Client: The target is the ACB domain of acyl-CoA-binding domain-containing protein 5-B from Danio rerio.

Target sequence: AQKRFEAAVKVIRSLPEDGSYDLSDDMLVLFYSYYKQATEGPCNTLKPNSWDPIGKAKWEAWKDLGNMSKDQAMTEYVQEIQLIIETLPV

Starting binder: PMSKAELIKIVLTILLAILLAAAADEDGDEDEEETIKAARKELDKTIKGLSPEDQKEARKIFDKMAENILN

Folding the sequences together gives this model.
Amino acid sequence: AQKRFEAAVKVIRSLPEDGSYDLSDDMLVLFYSYYKQATEGPCNTLKPNSWDPIGKAKWEAWKDLGNMSKDQAMTEYVQEIQLIIETLPV
Amino acid sequence: PMSKAELIKIVLTILLAILLAAAADEDGDEDEEETIKAARKELDKTIKGLSPEDQKEARKIFDKMAENILN
Repeated sequence: AQKRFEAAVKVIRSLPEDGSYDLSDDMLVLFYSYYKQATEGPCNTLKPNSWDPIGKAKWEAWKDLGNMSKDQAMTEYVQEIQLIIETLPV
Repeated sequence: PMSKAELIKIVLTILLAILLAAAADEDGDEDEEETIKAARKELDKTIKGLSPEDQKEARKIFDKMAENILN
């Protein structure tokens, strides 16, 4: 799970940053939640002081994963990326 | 002619499939450069039916994304 997770993260981060292809906010929130769970475990931070709806959504999605194990979060990250890429809108 | 977004999706799909397959099959195999070479060969096959300009743009996108992965 670890090596597959690391490969998936590298691929997602390789996307051009010039704005020619941007992930939707929903996808960013979902990927953030699994990434944080996989690397830091269950949410252990206080709700952010956020005037940014995206930052709040990211934290809430991470908190909602609950006690999901790091290995399960890694597996979910990889599985979700594969699914989204197969159905990605252009 | 294909949009840049469509070309990026093609490159992304190939890179993800090949890198995940390499990660799943070989514990301790850490030669990402060989893995990327395999992905480049698959890209060339996949885009062969496209116009020369679409092929050129797809290869340009692949090279940038591969550079980002290696760095």

Consultant: Every structure here is predicted, and every outcome is computed from those structures rather than measured.

Client: What happens with Lys9Asn and Leu19Ala, both in the binder's first helix?

Consultant: The modelled interface improves, and this design becomes the reference on which the next is built. Lys9 hydrogen-bonds to the backbone of target Leu88, whereas the shorter Asn9 rests against target Tyr21 and hydrogen-bonds to it. Ala19 gives up most of leucine's contact with target Val11. The new polar pairing may outweigh that loss, but the two mutations are not separated.

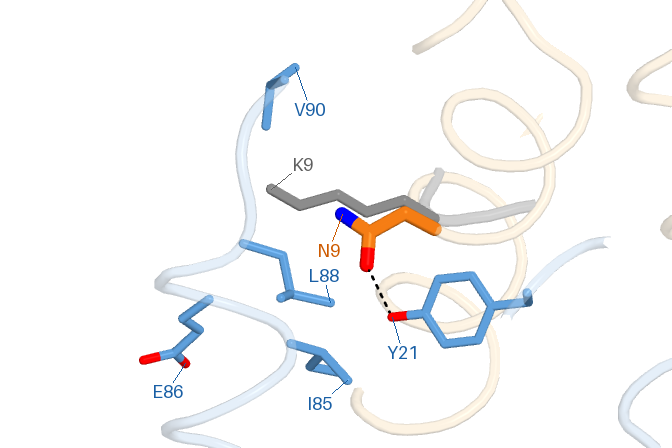
Lys9Asn near target Tyr21 and Leu88, with the old side chain gray, the new one orange and target residues blue. These views use one predicted model apiece and draw its polar contacts as dashes; a bond that most other predictions lack is treated as absent in the text.

Client: And Glu32Asp in the second helix, with Asn68Lys in the third?

Consultant: The modelled interface is essentially unchanged, so the reference stays. Either acid forms a salt bridge with target Lys10. Lys68 still lies against target Ser14, but its hydrogen bond goes to the backbone of target Leu15 instead of Ser14, apparently an even trade.

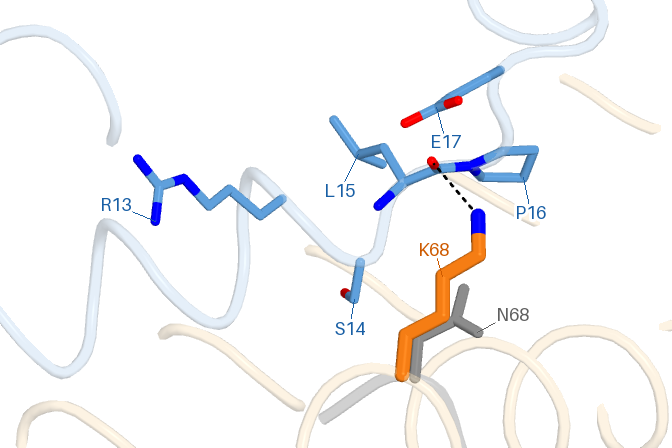
Asn68Lys beside target Ser14, Leu15 and Pro16.

Client: What about Pro1Ser, Ile8Thr and Asn68Lys?

Consultant: Again the modelled interface holds level, and nothing is carried forward. The binder's first residue has no lasting target contact in either form. In the first helix, the smaller Thr8 keeps isoleucine's contacts with target Pro16 and Tyr21 but not Ser20. Lys68 makes the same exchange of hydrogen bonds.

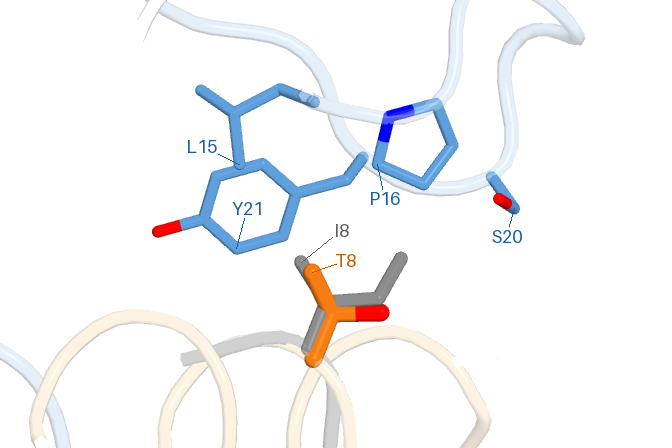
Ile8Thr near target Pro16, Ser20 and Tyr21.

Client: Suppose Asn68Lys comes with Ile8Val and Asn9Ser?

Consultant: Then the modelled interface deteriorates, and the reference stands. Val8 no longer reaches target Ser20, and Ser9 touches target Leu88 instead of bonding to Tyr21. Since Lys68 behaves as it does in the neutral designs, the shortened side chains in the first helix are the likelier cause.

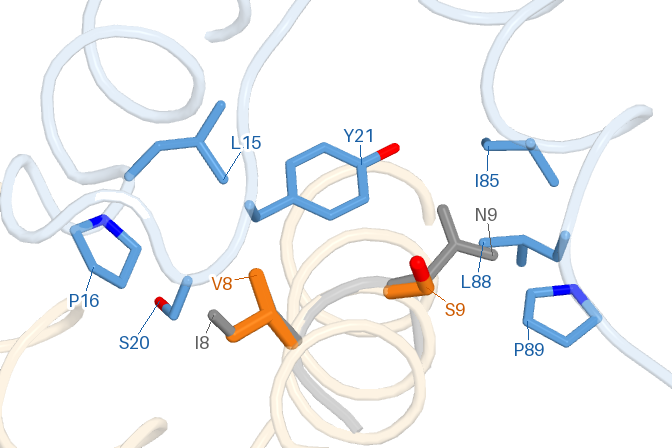
Ile8Val and Asn9Ser among target Pro16, Ser20, Tyr21 and Leu88.

Client: How do Glu6Lys, Ala17Gln and Asn68Lys fare?

Consultant: They improve the modelled interface, and all three enter the reference. In the first helix, Lys6 settles against target Val90, which glutamate only grazes, while Gln17, like alanine, has no stable partner on the target. Lys68 again bonds to the backbone of target Leu15. A positive charge at binder position 6 may suit the end of the target chain, though no mutation can be credited alone.

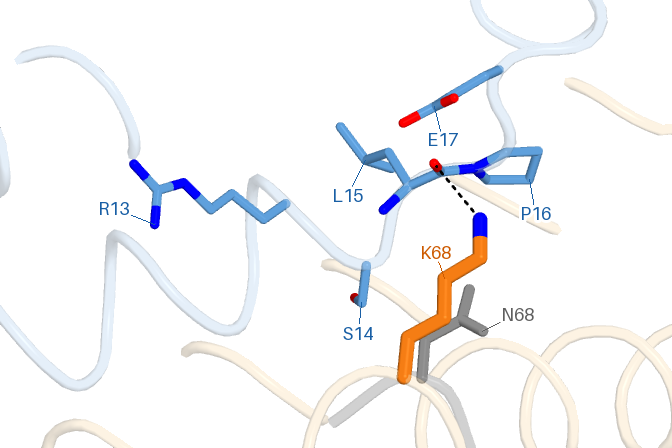
Asn68Lys alongside the target stretch from Arg13 to Glu17.

Client: What comes of Ile8Thr, Glu32Asp and Lys64Ser?

Consultant: There is no appreciable change in the modelled interface, so none is kept. Thr8 replaces packing against target Ser20 with a hydrogen bond to its backbone. Asp32 retains the salt bridge to target Lys10 without glutamate's additional packing. Binder position 64, in the third helix, makes no consistent target contact either way.

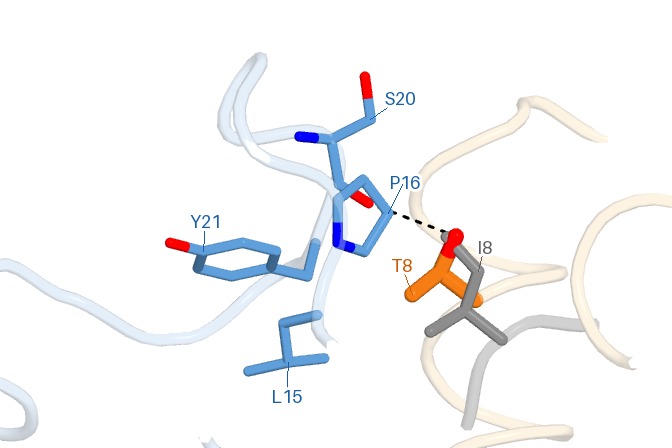
Ile8Thr with target Leu15, Pro16, Ser20 and Tyr21.

Client: And just Ile8Thr and Glu32Asp?

Consultant: The modelled interface improves slightly, making this the reference. Thr8 sits against target Pro16 and Tyr21, letting go of Ser20, and Asp32 pairs with target Lys10. Nearby, binder Asn9 gains contact with target Leu88 and a hydrogen bond to the backbone of target Pro89, which binder Lys6 now touches too. Only Lys64 distinguishes this from the previous design, so keeping it seems to help a little, although no direct contact explains why.

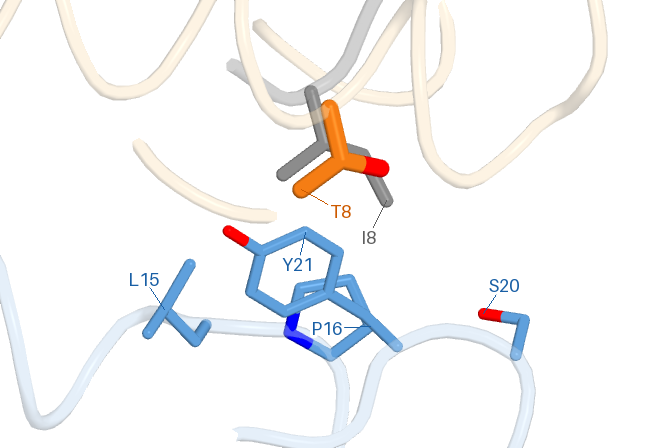
Ile8Thr by the target loop carrying Pro16 and Tyr21.

Client: What do Thr8Val, Ile10Met and Met65Leu do?

Consultant: The modelled interface deteriorates sharply, and they are dropped. Val8 keeps threonine's partners, but Met10 loses isoleucine's contact with target Val90. In the third helix, Leu65 stays on target Ser14 while exchanging Leu15 for Pro16. Binder Asn9 also shifts its backbone partner from target Pro89 to Ile85, suggesting a disturbed fit around the target's tail.

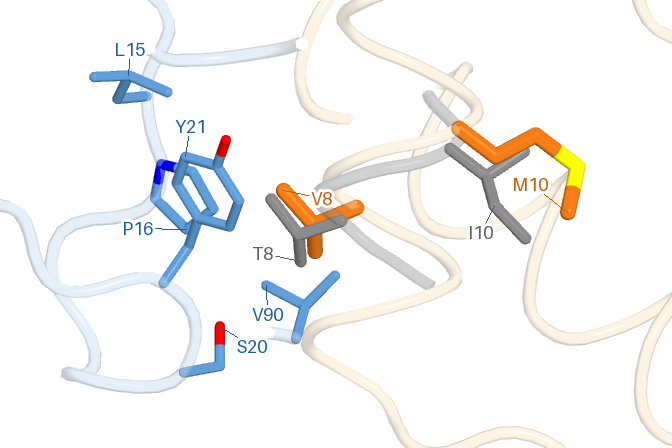
Thr8Val and Ile10Met with target Pro16, Tyr21 and Val90.

Client: How about Lys6Ala with Lys64Ser?

Consultant: That pair brings a large deterioration in the modelled interface, so the reference holds. Ala6 touches target Val90 in place of Pro89, and binder position 64 still lacks a steady contact. Binder Asn9 loses its bond to target Pro89 and its packing against Tyr21. The long Lys6 side chain may help position the target's tail, though the second mutation could contribute.

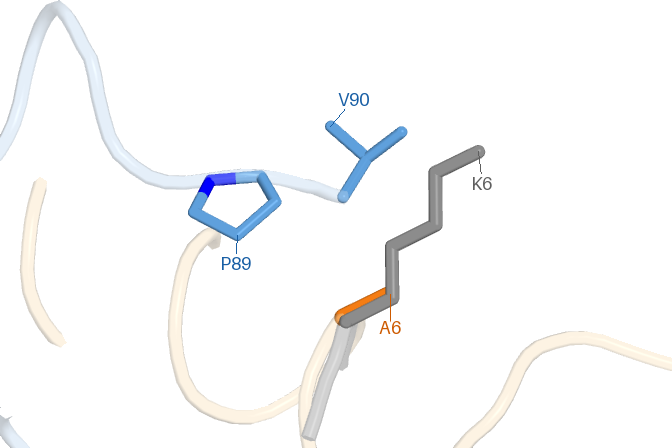
Lys6Ala next to target Pro89 and Val90.

Client: What is the result of Thr8Phe and Asn9Leu?

Consultant: The modelled interface deteriorates greatly, and neither is retained. Phe8 adds target Leu15 to threonine's contacts, and Leu9 lies against target Ile85, Leu88 and Val90. A leucine side chain cannot make asparagine's hydrogen bonds to target Tyr21 and Pro89, however, and the extra hydrophobic contact apparently does not compensate.

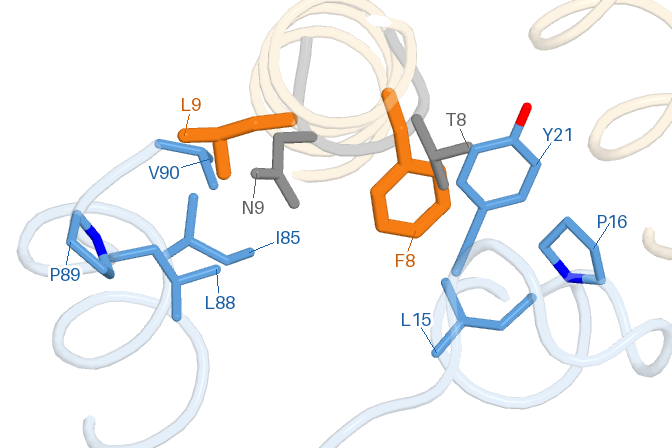
Thr8Phe and Asn9Leu amid target Leu15, Tyr21, Ile85 and Leu88.

Client: And Asn9Trp together with Lys68Leu?

Consultant: A steep deterioration of the modelled interface leaves the reference in place. Trp9 contacts target Ile84, Ile85 and Leu88 and bonds to the Ile85 backbone, abandoning Tyr21 and Pro89. Leu68 stays against target Ser14 but has no side-chain donor for the Leu15 backbone. Either polar loss could matter.

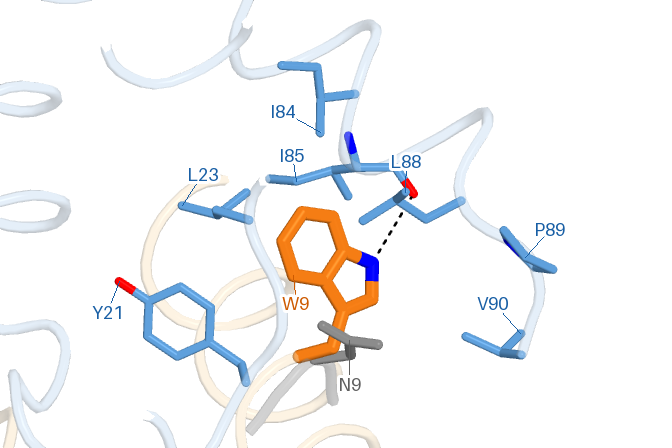
Asn9Trp among target Tyr21, Ile84, Ile85 and Leu88.

Client: Where do Asn9Thr and Asp32Ala lead?

Consultant: To a modelled interface that deteriorates severely, so both are discarded. Thr9 preserves the hydrogen bond to target Tyr21 and the contact with Leu88, but not the bond to Pro89. Ala32 removes the salt bridge with target Lys10. Bonding to that tyrosine is evidently not enough to carry this design.

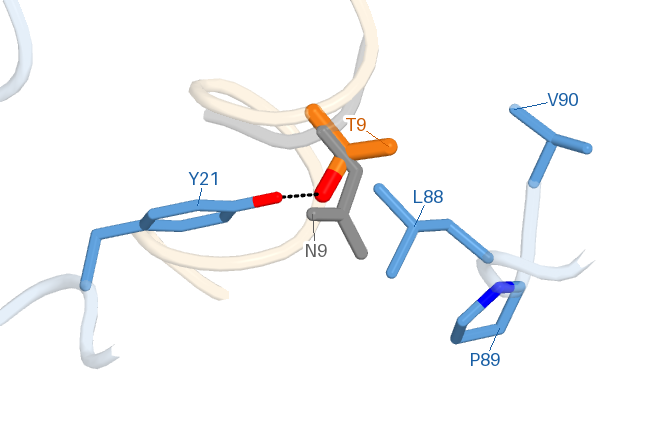
Asn9Thr near target Tyr21, Leu88 and Pro89.

Client: What about Leu16Ala and Ala19Trp, further along the first helix?

Consultant: The modelled interface comes out about the same, and the reference is unchanged. Ala16 keeps target Val11 and Ile85 but loses Ala8 and Ile81. Trp19 leans on target Ala7 and bonds to its backbone, where alanine merely brushes it, so added bulk may offset the trimming. Binder Asn9 loses its bond to target Tyr21 while keeping the one to Pro89.

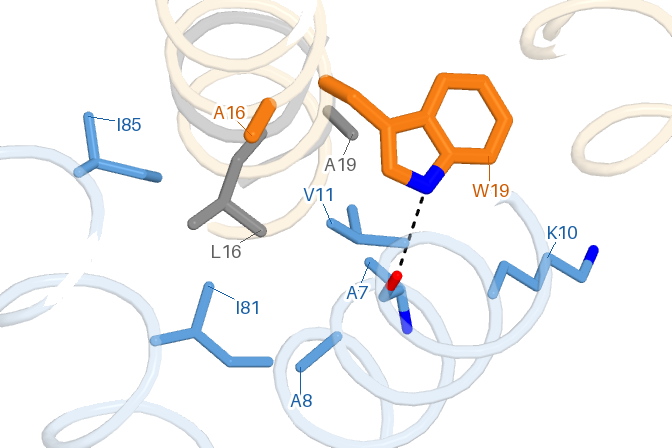
Leu16Ala and Ala19Trp with target Ala7, Ala8, Val11, Ile81 and Ile85.

Client: How does a design with Asn9Ser and Thr13Val do?

Consultant: Its modelled interface deteriorates substantially, and it is set aside. Ser9 only skims target Tyr21 and Leu88, making neither of asparagine's hydrogen bonds. One helical turn away, Val13 keeps threonine's contact with target Ile85 and adds Leu88, which seems a poor substitute.

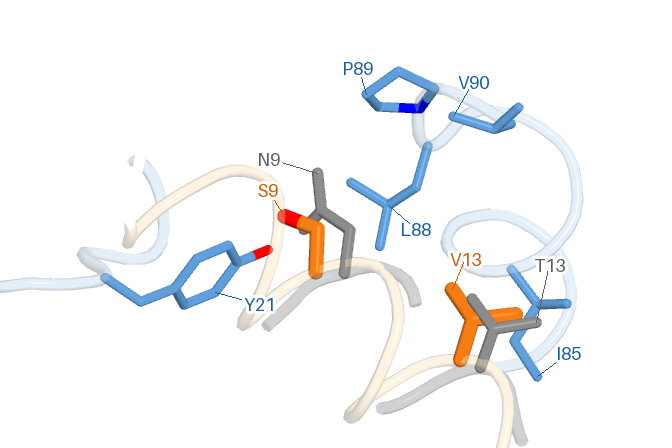
Asn9Ser and Thr13Val near target Tyr21, Ile85 and Leu88.

Client: And Lys4Tyr with Asn9Trp?

Consultant: Here too the modelled interface deteriorates heavily, and neither is adopted. Tyr4, early in the first helix, still touches target Ser20 but forfeits lysine's salt bridge to target Asp18. Trp9 contacts target Tyr21, Leu23, Ile84 and Leu88 without asparagine's hydrogen bonds. Binder Thr8 also comes away from target Pro16 and Tyr21, perhaps displaced by the added bulk.

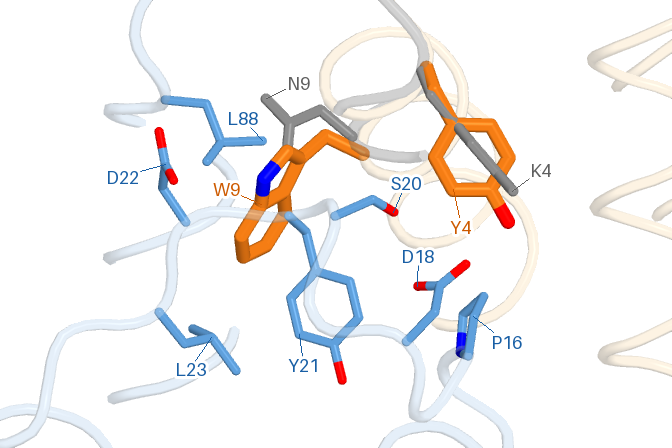
Lys4Tyr and Asn9Trp with target Asp18, Ser20, Tyr21 and Leu88.

Client: Which design is best overall?

Consultant: The reference carrying Glu6Lys, Ile8Thr, Lys9Asn, Ala17Gln, Leu19Ala, Glu32Asp and Asn68Lys. Its modelled interface is greatly improved over the start and is predicted with confidence.

Final binder: PMSKAKLTNIVLTILLQIALAAAADEDGDEDDEETIKAARKELDKTIKGLSPEDQKEARKIFDKMAEKILN

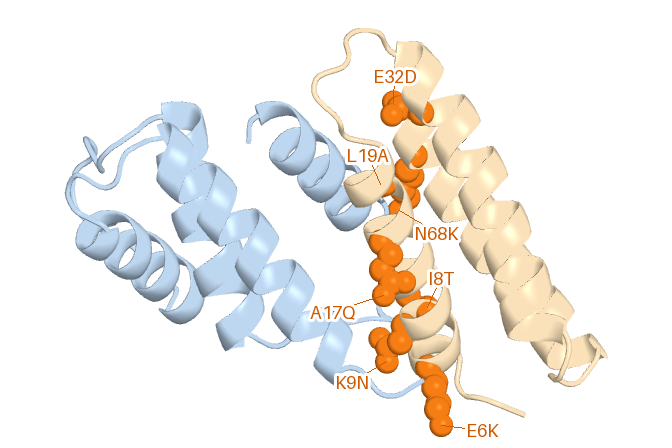
The whole final complex, with the target pale blue, the binder pale orange and side chains that differ from the start as orange spheres.

Client: So what does this target want from a binder?

Consultant: The predictions favor a first helix that combines hydrophobic packing with well-placed polar groups. Binder Leu12, Leu16 and Leu20 cover a surface including target Val11, Leu15, Val78, Ile81 and Ile85, though alanine at 16 is tolerated alongside tryptophan at 19. Binder Asn9 links target Tyr21 to the Pro89 backbone, a job suited to an amide that both donates and accepts hydrogen bonds. Around it, binder Lys6 and Ile10 meet the target's tail, and a modest threonine or isoleucine at 8 fits against target Pro16 and Tyr21.

At the edges, the favored design pairs binder Lys4 with target Asp18, and an acid at binder position 32 with target Lys10. Binder Met65, Lys68 and Ile69 gather around target Ser14.

The predictions argue against replacing binder Asn9 with serine, threonine, leucine or tryptophan, and every large deterioration includes the loss of its bond to target Pro89. They also disfavor removing either salt bridge or shortening binder Lys6. Each of those mutations comes with others, so these preferences remain inferences, best supported at position 9.